A tryptophan in a loop near the end of the chain is the most distinctive residue of this site on the target, a DUF6318 family protein from Cellulomonas. Beside it lie strands that mix hydrophobic and polar side chains.

Target sequence: MRMHRRRRLAAVAGVGLMLGACTGPAVPAESTAVATLTAEPSVAATTTSSATTTAPPLPAEMSSADITGAEAAARYAIAVLNHASATADVSEWTRLTAPDCQTCAGFTSDITETGPDPDGVVLVESSKPTEINPGTFYTVALIVSQEPYTRPDGSASEGGEFALLLALRFTESWTVEAIDVGPSDAPWAS

The starting design is a 66-residue minibinder with three helices: MKKIKSQTFKLIEEYILEYMKENGFSEPEAEDIAKYYAGLFFEPDSEDYEEFLEYIKEKYEEMKNE

Here is the predicted structure of the unmutated complex.
């Protein structure tokens, strides 16, 4: 256990998806650098058969105000984001996310500006939940991937593997309060 | 420590502090301690936070028995 180890990568303003939310693509060089080695398709190909245009069902585990419920809520949030992206219907995403979640609002803006984008599926590769305040507040670190694809506007997405850190609060239900986006080797991602 | 604080970092710090207060830790240093442990979450080998959570639970049980 290392108490004094410091991240040098944290100086990136590069939640890559987030920085492009309001003003266009954030950092194409970052996406470009890893695109050719995008996720091995052994799992991703089969999971793309999920019906992203169909609203995802609520997992039964999300009723639990505990670490199991938090992990289920994080995975549900990604399914909701995929559905919102595929349909341009942000209603469930907006309901699930806190109004002051900046990254969440960025995703909403991107979806609204792009229109339906059914091929940009985000796959969850792994999840690591952490209990911060029992019964109330949790984080879930996700490793996610996207395959390369052509966006609706004709531009290329290189895809890649990324990490998301979701901050989740339980009151009467789960709410995504914040999201950090980082490289898949971010210290908090493992 | 790092000066760039994400929303997630701030929330982790706030909820660590709330957990500390719920367990009777209202010392003047509580905010600095919460900030320290929130920072560890973003370091390699974040197991220190699980040990901290266990420590707080133990201190709470000790206070209940007084």
């Amino acid at each position: 256990m290392r108490m004094h180890r410091r991240r040098r990568l944290a100086a990136v303003a590069g939640v890559g998806l987030m920085l492009g939310a309001c003003t266009g693509p954030a950092v194409p060089a970052e996406s470009t650098a890893v695109a050719t080695l995008t996720a091995e398709p052994s799992v991703a190909a089969t999971t793309t058969s999920s019906a992203t245009t169909t609203a995802p069902p609520l997992p039964a585990e999300m009723s639990s105000a505990d670490i199991t419920g938090a992990e289920a809520a994080a995975r549900y949030a990604i399914a909701v984001l995929n559905h919102a992206s595929a349909t341009a219907d942000v209603s469930e995403w907006t309901r699930l996310t806190a109004p002051d979640c900046q990254t969440c609002a960025g995703f909403t803006s991107d979806i609204t500006e792009t229109g339906p984008d059914p091929d940009g599926v985000v796959l969850v590769e792994s999840s690591k939940p952490t209990e911060i305040n029992p019964g109330t507040f949790y984080t879930v670190a996700l490793i996610v991937s996207q395959e390369p694809y052509t966006r609706p506007d004709g531009s290329a997405s290189e895809g890649g593997e990324f990490a998301l850190l979701l901050a989740l609060r339980f009151t009467e239900s789960w709410t995504v309060e914040a999201i950090d986006v980082g490289p898949s080797d971010a210290p908090w991602a493992s | 420590m790092k000066k760039i604080k994400s929303q997630t970092f701030k929330l982790i710090e706030e909820y660590i502090l709330e957990y500390m207060k719920e367990n009777g830790f209202s010392e003047p240093e509580a905010e600095d301690i919460a900030k320290y442990y929130a920072g560890l979450f973003f370091e390699p080998d974040s197991e220190d936070y699980e040990e901290f959570l266990e420590y707080i639970k133990e201190k709470y049980e000790e206070m209940k028995n007084e």

Nothing here has been made or tested; structures and binding effects alike are predictions. Each round mutates the running best, initially the starting design, and every mutation belongs to the binder.

Q: Does the I12K variant retain, exceed or fall short of the predicted binding of the running best?

A: It falls far short. Ile12, in the binder's first helix, packs against the target's Ile132 and Thr139. Lysine keeps only Thr139, and the binder shifts. A charge probably suits this largely nonpolar patch poorly, and Ile12 stays.

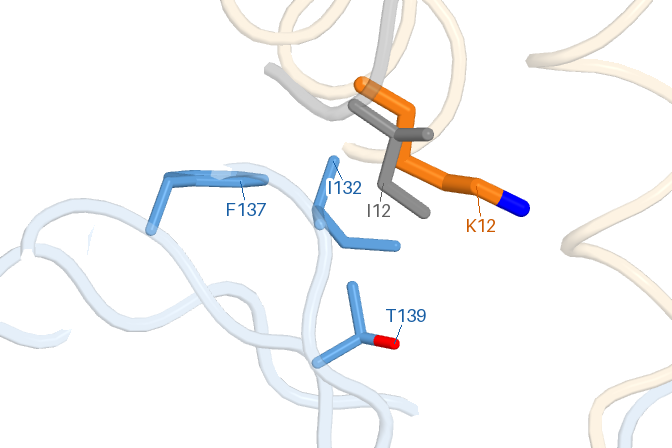
I12K, with the old side chain in gray, the new one in orange and the target's Ile132, Phe137 and Thr139 in blue. Dashes in these pictures mark polar contacts in a single prediction; some don't hold up in repeat predictions, and the text doesn't count them.

Q: How would you describe the impact of T8W with Y36R on predicted binding?

A: Strongly negative, and both are dropped. Thr8, in the first helix, rests on the target's Leu165 and hydrogen-bonds to its Asp180, while the binder's Tyr36, in the second helix, has no steady contact. The variant finds no reliable placement. Tryptophan may be too bulky, but either mutation could be responsible.

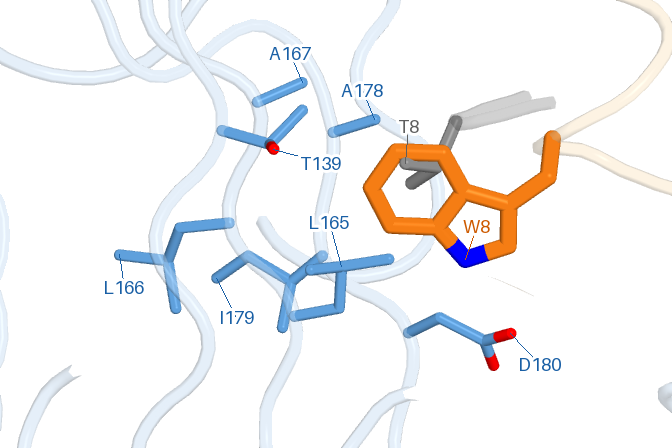
T8W beside the target's Leu165, Ala167, Ala178 and Asp180.

Q: After the L11M and L53N mutations, does predicted binding go down?

A: Yes, sharply, so neither is kept. Leu11, in the first helix, packs against the target's Phe137 and Glu177; Leu53, in the third, only grazes target residues around Ile132. The variant's position is uncertain. Flexible methionine might fit less snugly, or polar asparagine might loosen the binder's fold.

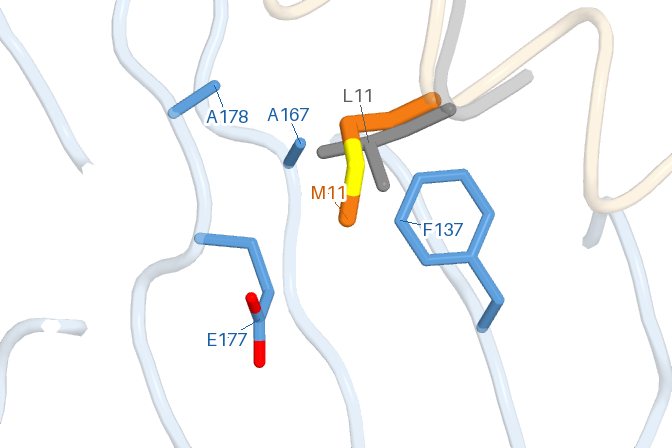
L11M with the target's Phe137, Ala167, Glu177 and Ala178.

Q: Is T8P expected to match, beat or trail the running best?

A: It trails badly and is discarded. With proline there is no dependable model of the complex. Its rigid ring and lack of a backbone NH may disturb the start of the helix, where Thr8 meets the target's Leu165 and Asp180.

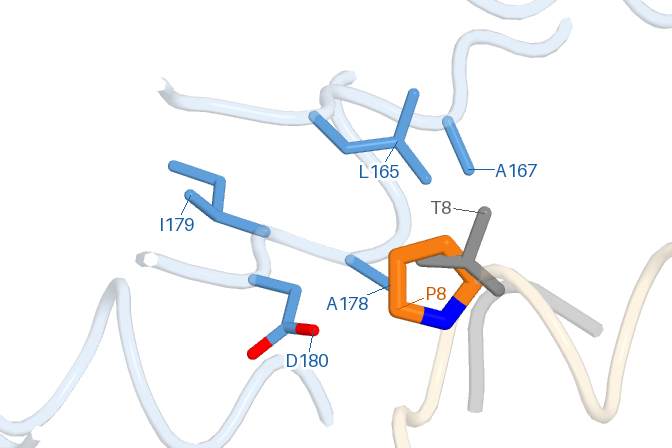
T8P near the target's Leu165, Ala178 and Asp180.

Q: What effect do I12V and F41Y together have on predicted binding?

A: A strongly positive one, and this becomes the running best. Valine keeps the target's Ile132 and trades Thr139 for Phe137. Tyr41, in the second helix, retains phenylalanine's packing on the target's Thr130, Ile132, Thr139 and Leu165, reaches Trp188, and hydrogen-bonds to Thr139.

The binder shifts: its Thr8 gains a hydrogen bond to the backbone of the target's Leu165, while its Tyr15 loses those to Asn133 and Arg169. A smaller residue at 12 may make room for the tyrosine's hydroxyl, but neither mutation can take the credit alone.

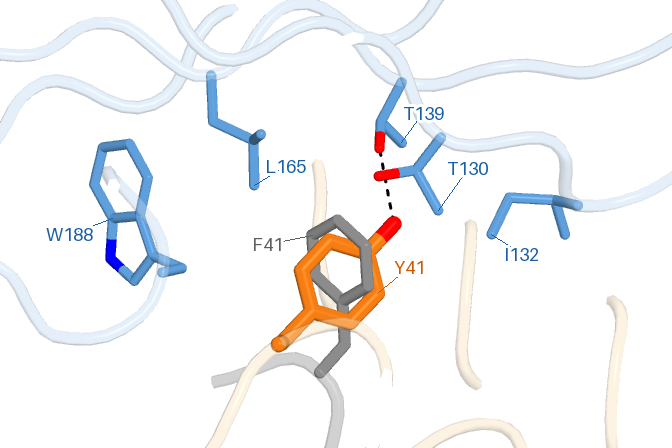
F41Y among the target's Thr130, Ile132, Thr139, Leu165 and Trp188.

Q: Does predicted binding drop after the Y41H mutation?

A: Yes, it drops, and Tyr41 stays. Histidine keeps only the contact with the target's Trp188. Its smaller, more polar ring seems unable to cover Ile132 and Leu165 or reach Thr139 for the hydrogen bond.

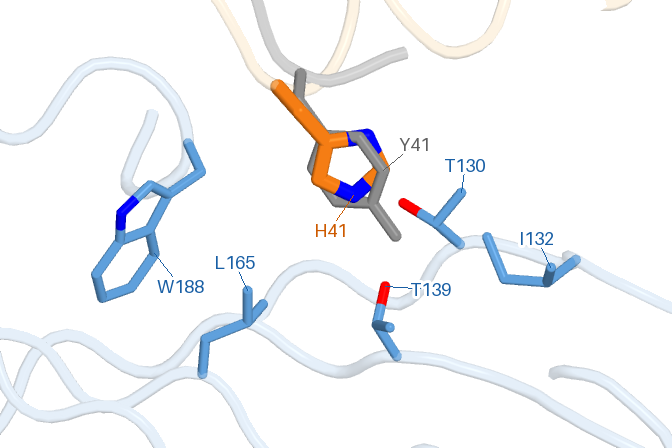
Y41H with the target's Ile132, Thr139, Leu165 and Trp188.

Q: Does Q7N with Y41R retain, exceed or fall short of the running best's predicted binding?

A: It falls far short, and both are set aside. Gln7, at the start of the first helix, hydrogen-bonds to the target's backbone at Asp100 and Gln102. Asparagine is shorter, and arginine brings a charge to Tyr41's largely hydrophobic seat. No convincing pose emerges, and the two effects cannot be separated.

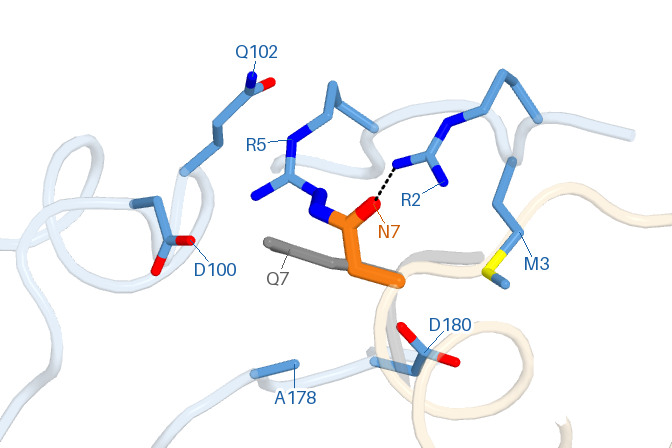
Q7N near the target's Asp100, Gln102, Ala178 and Asp180.

Q: How would you describe the predicted impact of T8E?

A: Strongly negative, so it is not adopted. Thr8 now nestles against the target's Thr139, Leu165, Ala167 and Asp180, whereas the glutamate variant cannot be placed with confidence. Burying an acid beside Asp180 is probably costly.

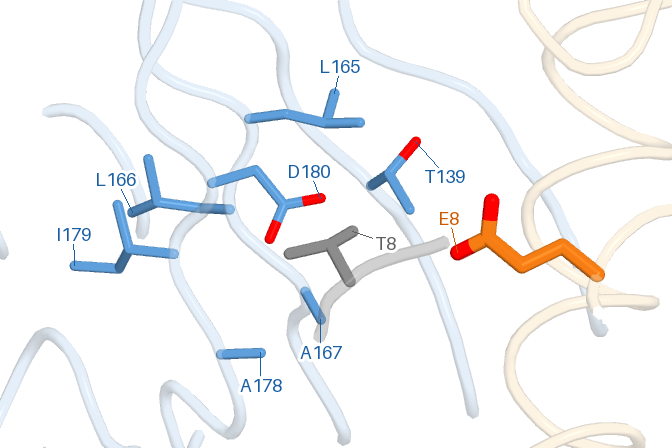
T8E laid onto the earlier pose, beside the target's Leu165, Ala167 and Asp180.

Q: After the F42V mutation, is binding predicted to weaken?

A: Yes, greatly, and Phe42 stays. From the loop after the second helix, it packs against the target's Pro187 and Trp188, which valine merely brushes, presumably for lack of reach. The binder shifts, and its Gln7 and Thr8 lose backbone hydrogen bonds to the target's Asp180.

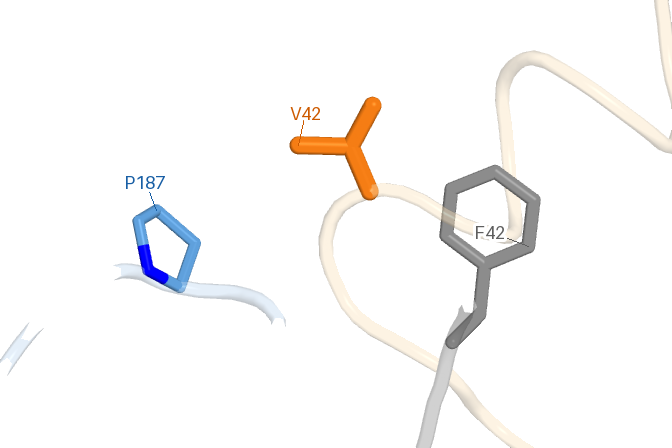
F42V beside the target's Pro187.

Q: Is Y41L with F42Y expected to match, beat or trail the running best?

A: It trails by a wide margin and is dropped. Leu41 holds only the target's Ile132, giving up the Thr139 hydrogen bond. Tyr42 keeps Trp188 but exchanges Pro187 for Leu165 as the pose moves. Losing tyrosine at 41 would fit the histidine result, though F42Y may contribute.

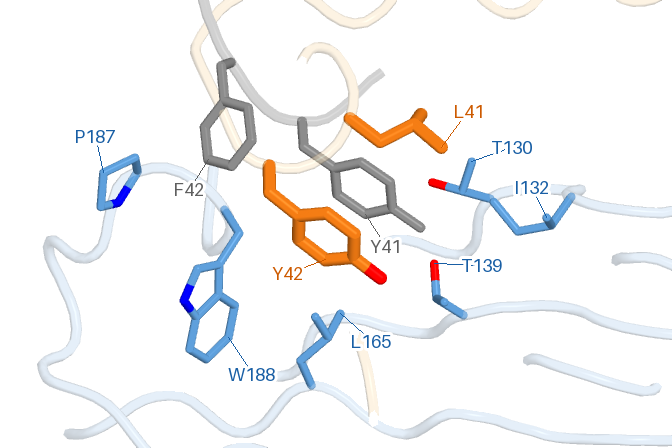
Y41L and F42Y with the target's Ile132, Thr139, Leu165, Pro187 and Trp188.

Q: What effect does T8L have on predicted binding?

A: A positive one, and it joins the running best. Leucine gives up threonine's hydrogen bonds but packs along two target stretches, Leu165 to Ala167 and Ala178 to Asp180. The binder shifts, bringing its Tyr19 against the target's Asn133 and Pro134. The small alanines probably leave a hollow that leucine fills, outweighing the lost polar contacts.

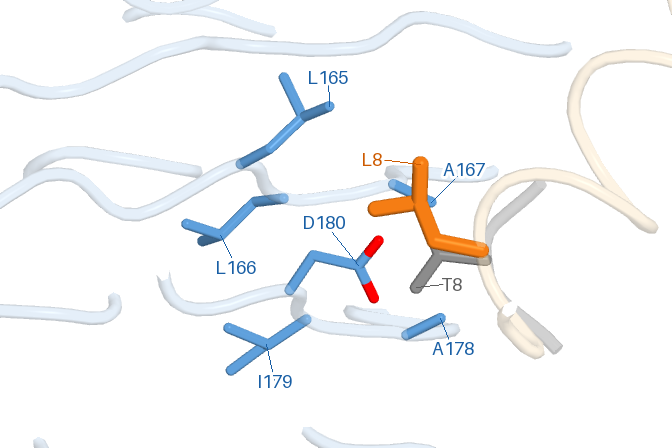
T8L against the target's Leu165 to Ala167 and Ala178 to Asp180.

Q: Following the D32F and E43L mutations, does predicted binding go down?

A: Yes, steeply, and neither is kept. Position 32, in the second helix, has no steady target contact before or after. Glu43, in the following loop, rests on the target's Pro187, which leucine hardly reaches, and the pose shifts. Trading exposed acids for greasy residues may unsettle the binder, but the blame cannot be divided.

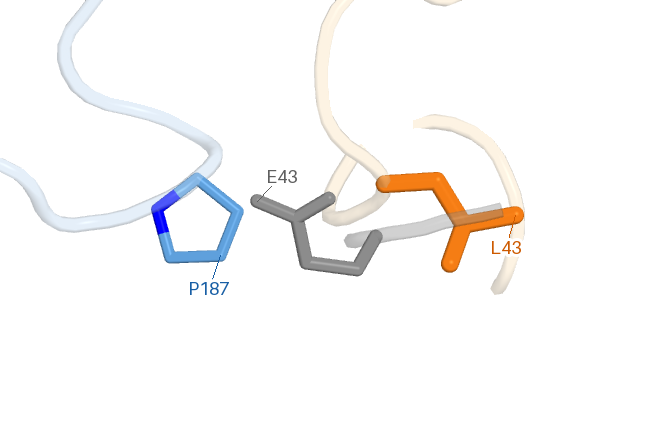
E43L next to the target's Pro187.

Q: Does E62D retain, exceed or fall short of the running best's predicted binding?

A: It falls far short, so Glu62 stays. Neither acid at this third-helix position holds a target contact, yet the pose shifts and the binder's Phe9, Glu22 and Tyr37 lose contacts. Aspartate is less suited to helices, but the local contacts do not explain so large a drop.

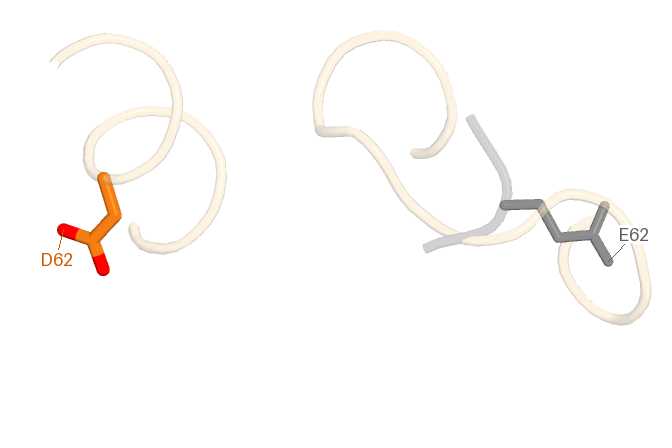
E62D, with no target residue close enough to be drawn.

Q: How would you describe the impact of L11F on predicted binding?

A: Strongly negative, and Leu11 remains. With phenylalanine, the binder has no well-defined placement. The rigid ring may crowd the space by the target's Phe137 and Glu177. Together with the earlier methionine variant, this hints that leucine's shape matters beyond its hydrophobicity.

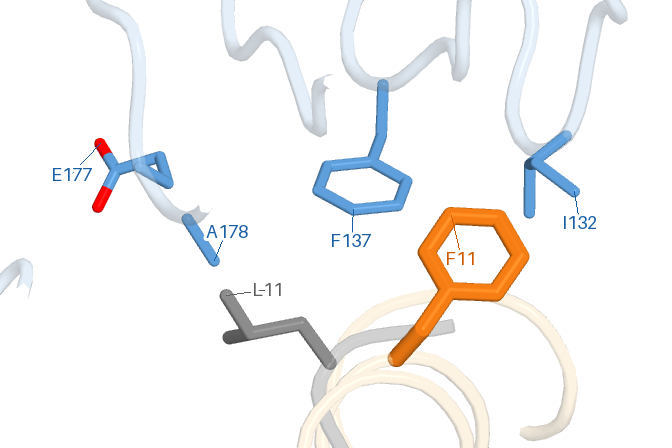
L11F laid onto the earlier pose, near the target's Ile132, Phe137, Glu177 and Ala178.

Q: After Y15D and E22Q, both in the first helix, does predicted binding decline?

A: Yes, heavily, and both are discarded. Tyr15 lies across the target's Thr136, Phe137 and Arg169. Aspartate keeps Phe137 and forms a salt bridge with Arg169, while Gln22 loses glutamate's hydrogen bond to the target's Asn133, and the binder shifts. The salt bridge may be a poor substitute for a broad ring, though neither mutation is isolated.

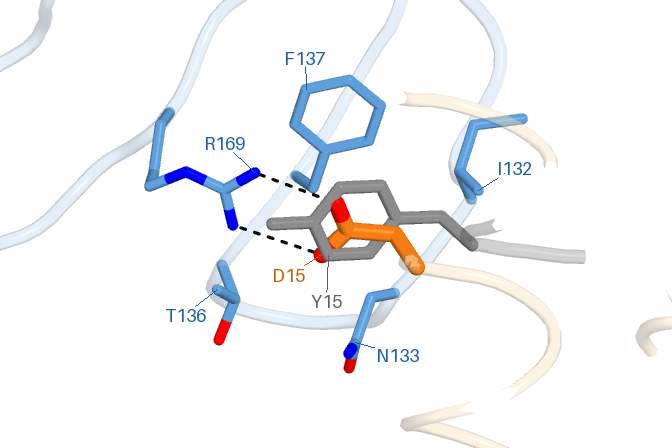
Y15D with the target's Asn133, Thr136, Phe137 and Arg169.

Q: Is Q7A expected to match, beat or trail the running best?

A: It roughly matches it, and Gln7 stays. Alanine gives up the hydrogen bonds to the target's Asp100 and Gln102 backbone and the packing on Ala178. These contacts apparently add little, which points suspicion toward Y41R in the earlier pairing with Q7N.

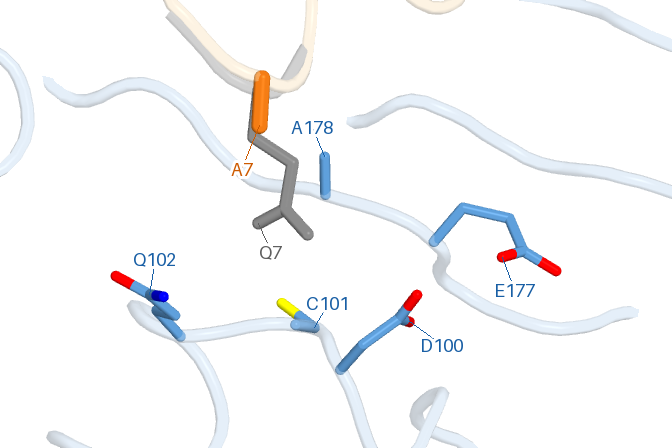
Q7A near the target's Asp100, Gln102 and Ala178.

Q: What effect does E22M have on predicted binding?

A: A negligible one, and Glu22 is retained. Methionine only skims the target's Asn133, losing the hydrogen bond. That bond is probably worth little, which makes Y15D the likelier cause of the drop seen alongside E22Q.

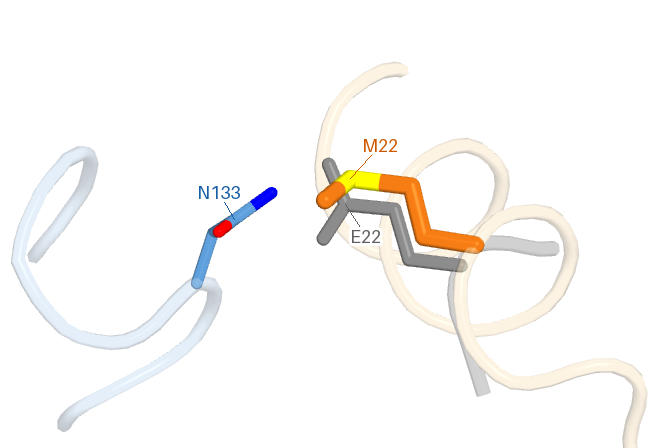
E22M beside the target's Asn133.

The overall best design carries T8L, I12V and F41Y. It is predicted to bind far better than the start, with a confidently modelled interface.

Final sequence: MKKIKSQLFKLVEEYILEYMKENGFSEPEAEDIAKYYAGLYFEPDSEDYEEFLEYIKEKYEEMKNE

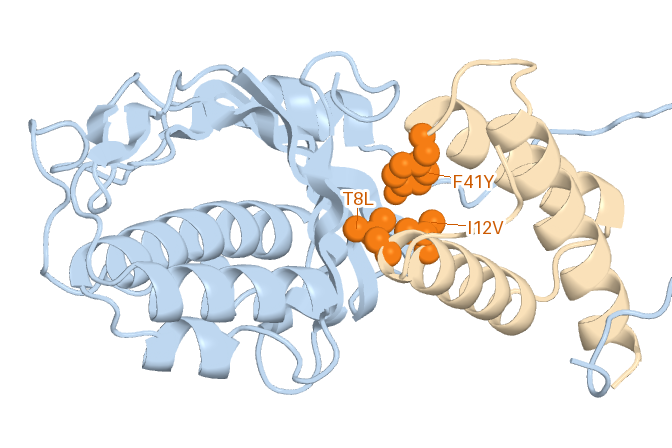
The final complex, with the target in pale blue, the binder in pale orange and the side chains that differ from the start as orange spheres.

The predictions favor a binder that covers this target's strands with well-fitted hydrophobic side chains. The first helix supplies leucine at 8 near the target's Leu165, Ala167 and Ala178, leucine at 11 against Phe137, a compact nonpolar residue at 12 on Ile132, and probably an aromatic ring at 15 over Phe137 and Arg169. The second helix supplies tyrosine at 41, packing on the target's Leu165 and Trp188 and hydrogen-bonding to Thr139. Phenylalanine is preferred to valine at 42, although it holds no steady contact in the final model.

The side-chain hydrogen bonds from binder positions 7 and 22 appear dispensable. The predictions disfavor charge at 8 and 12, proline at 8, a ring at 11 and the smaller histidine at 41. They also advise care away from the interface, where even E62D is computed to be costly.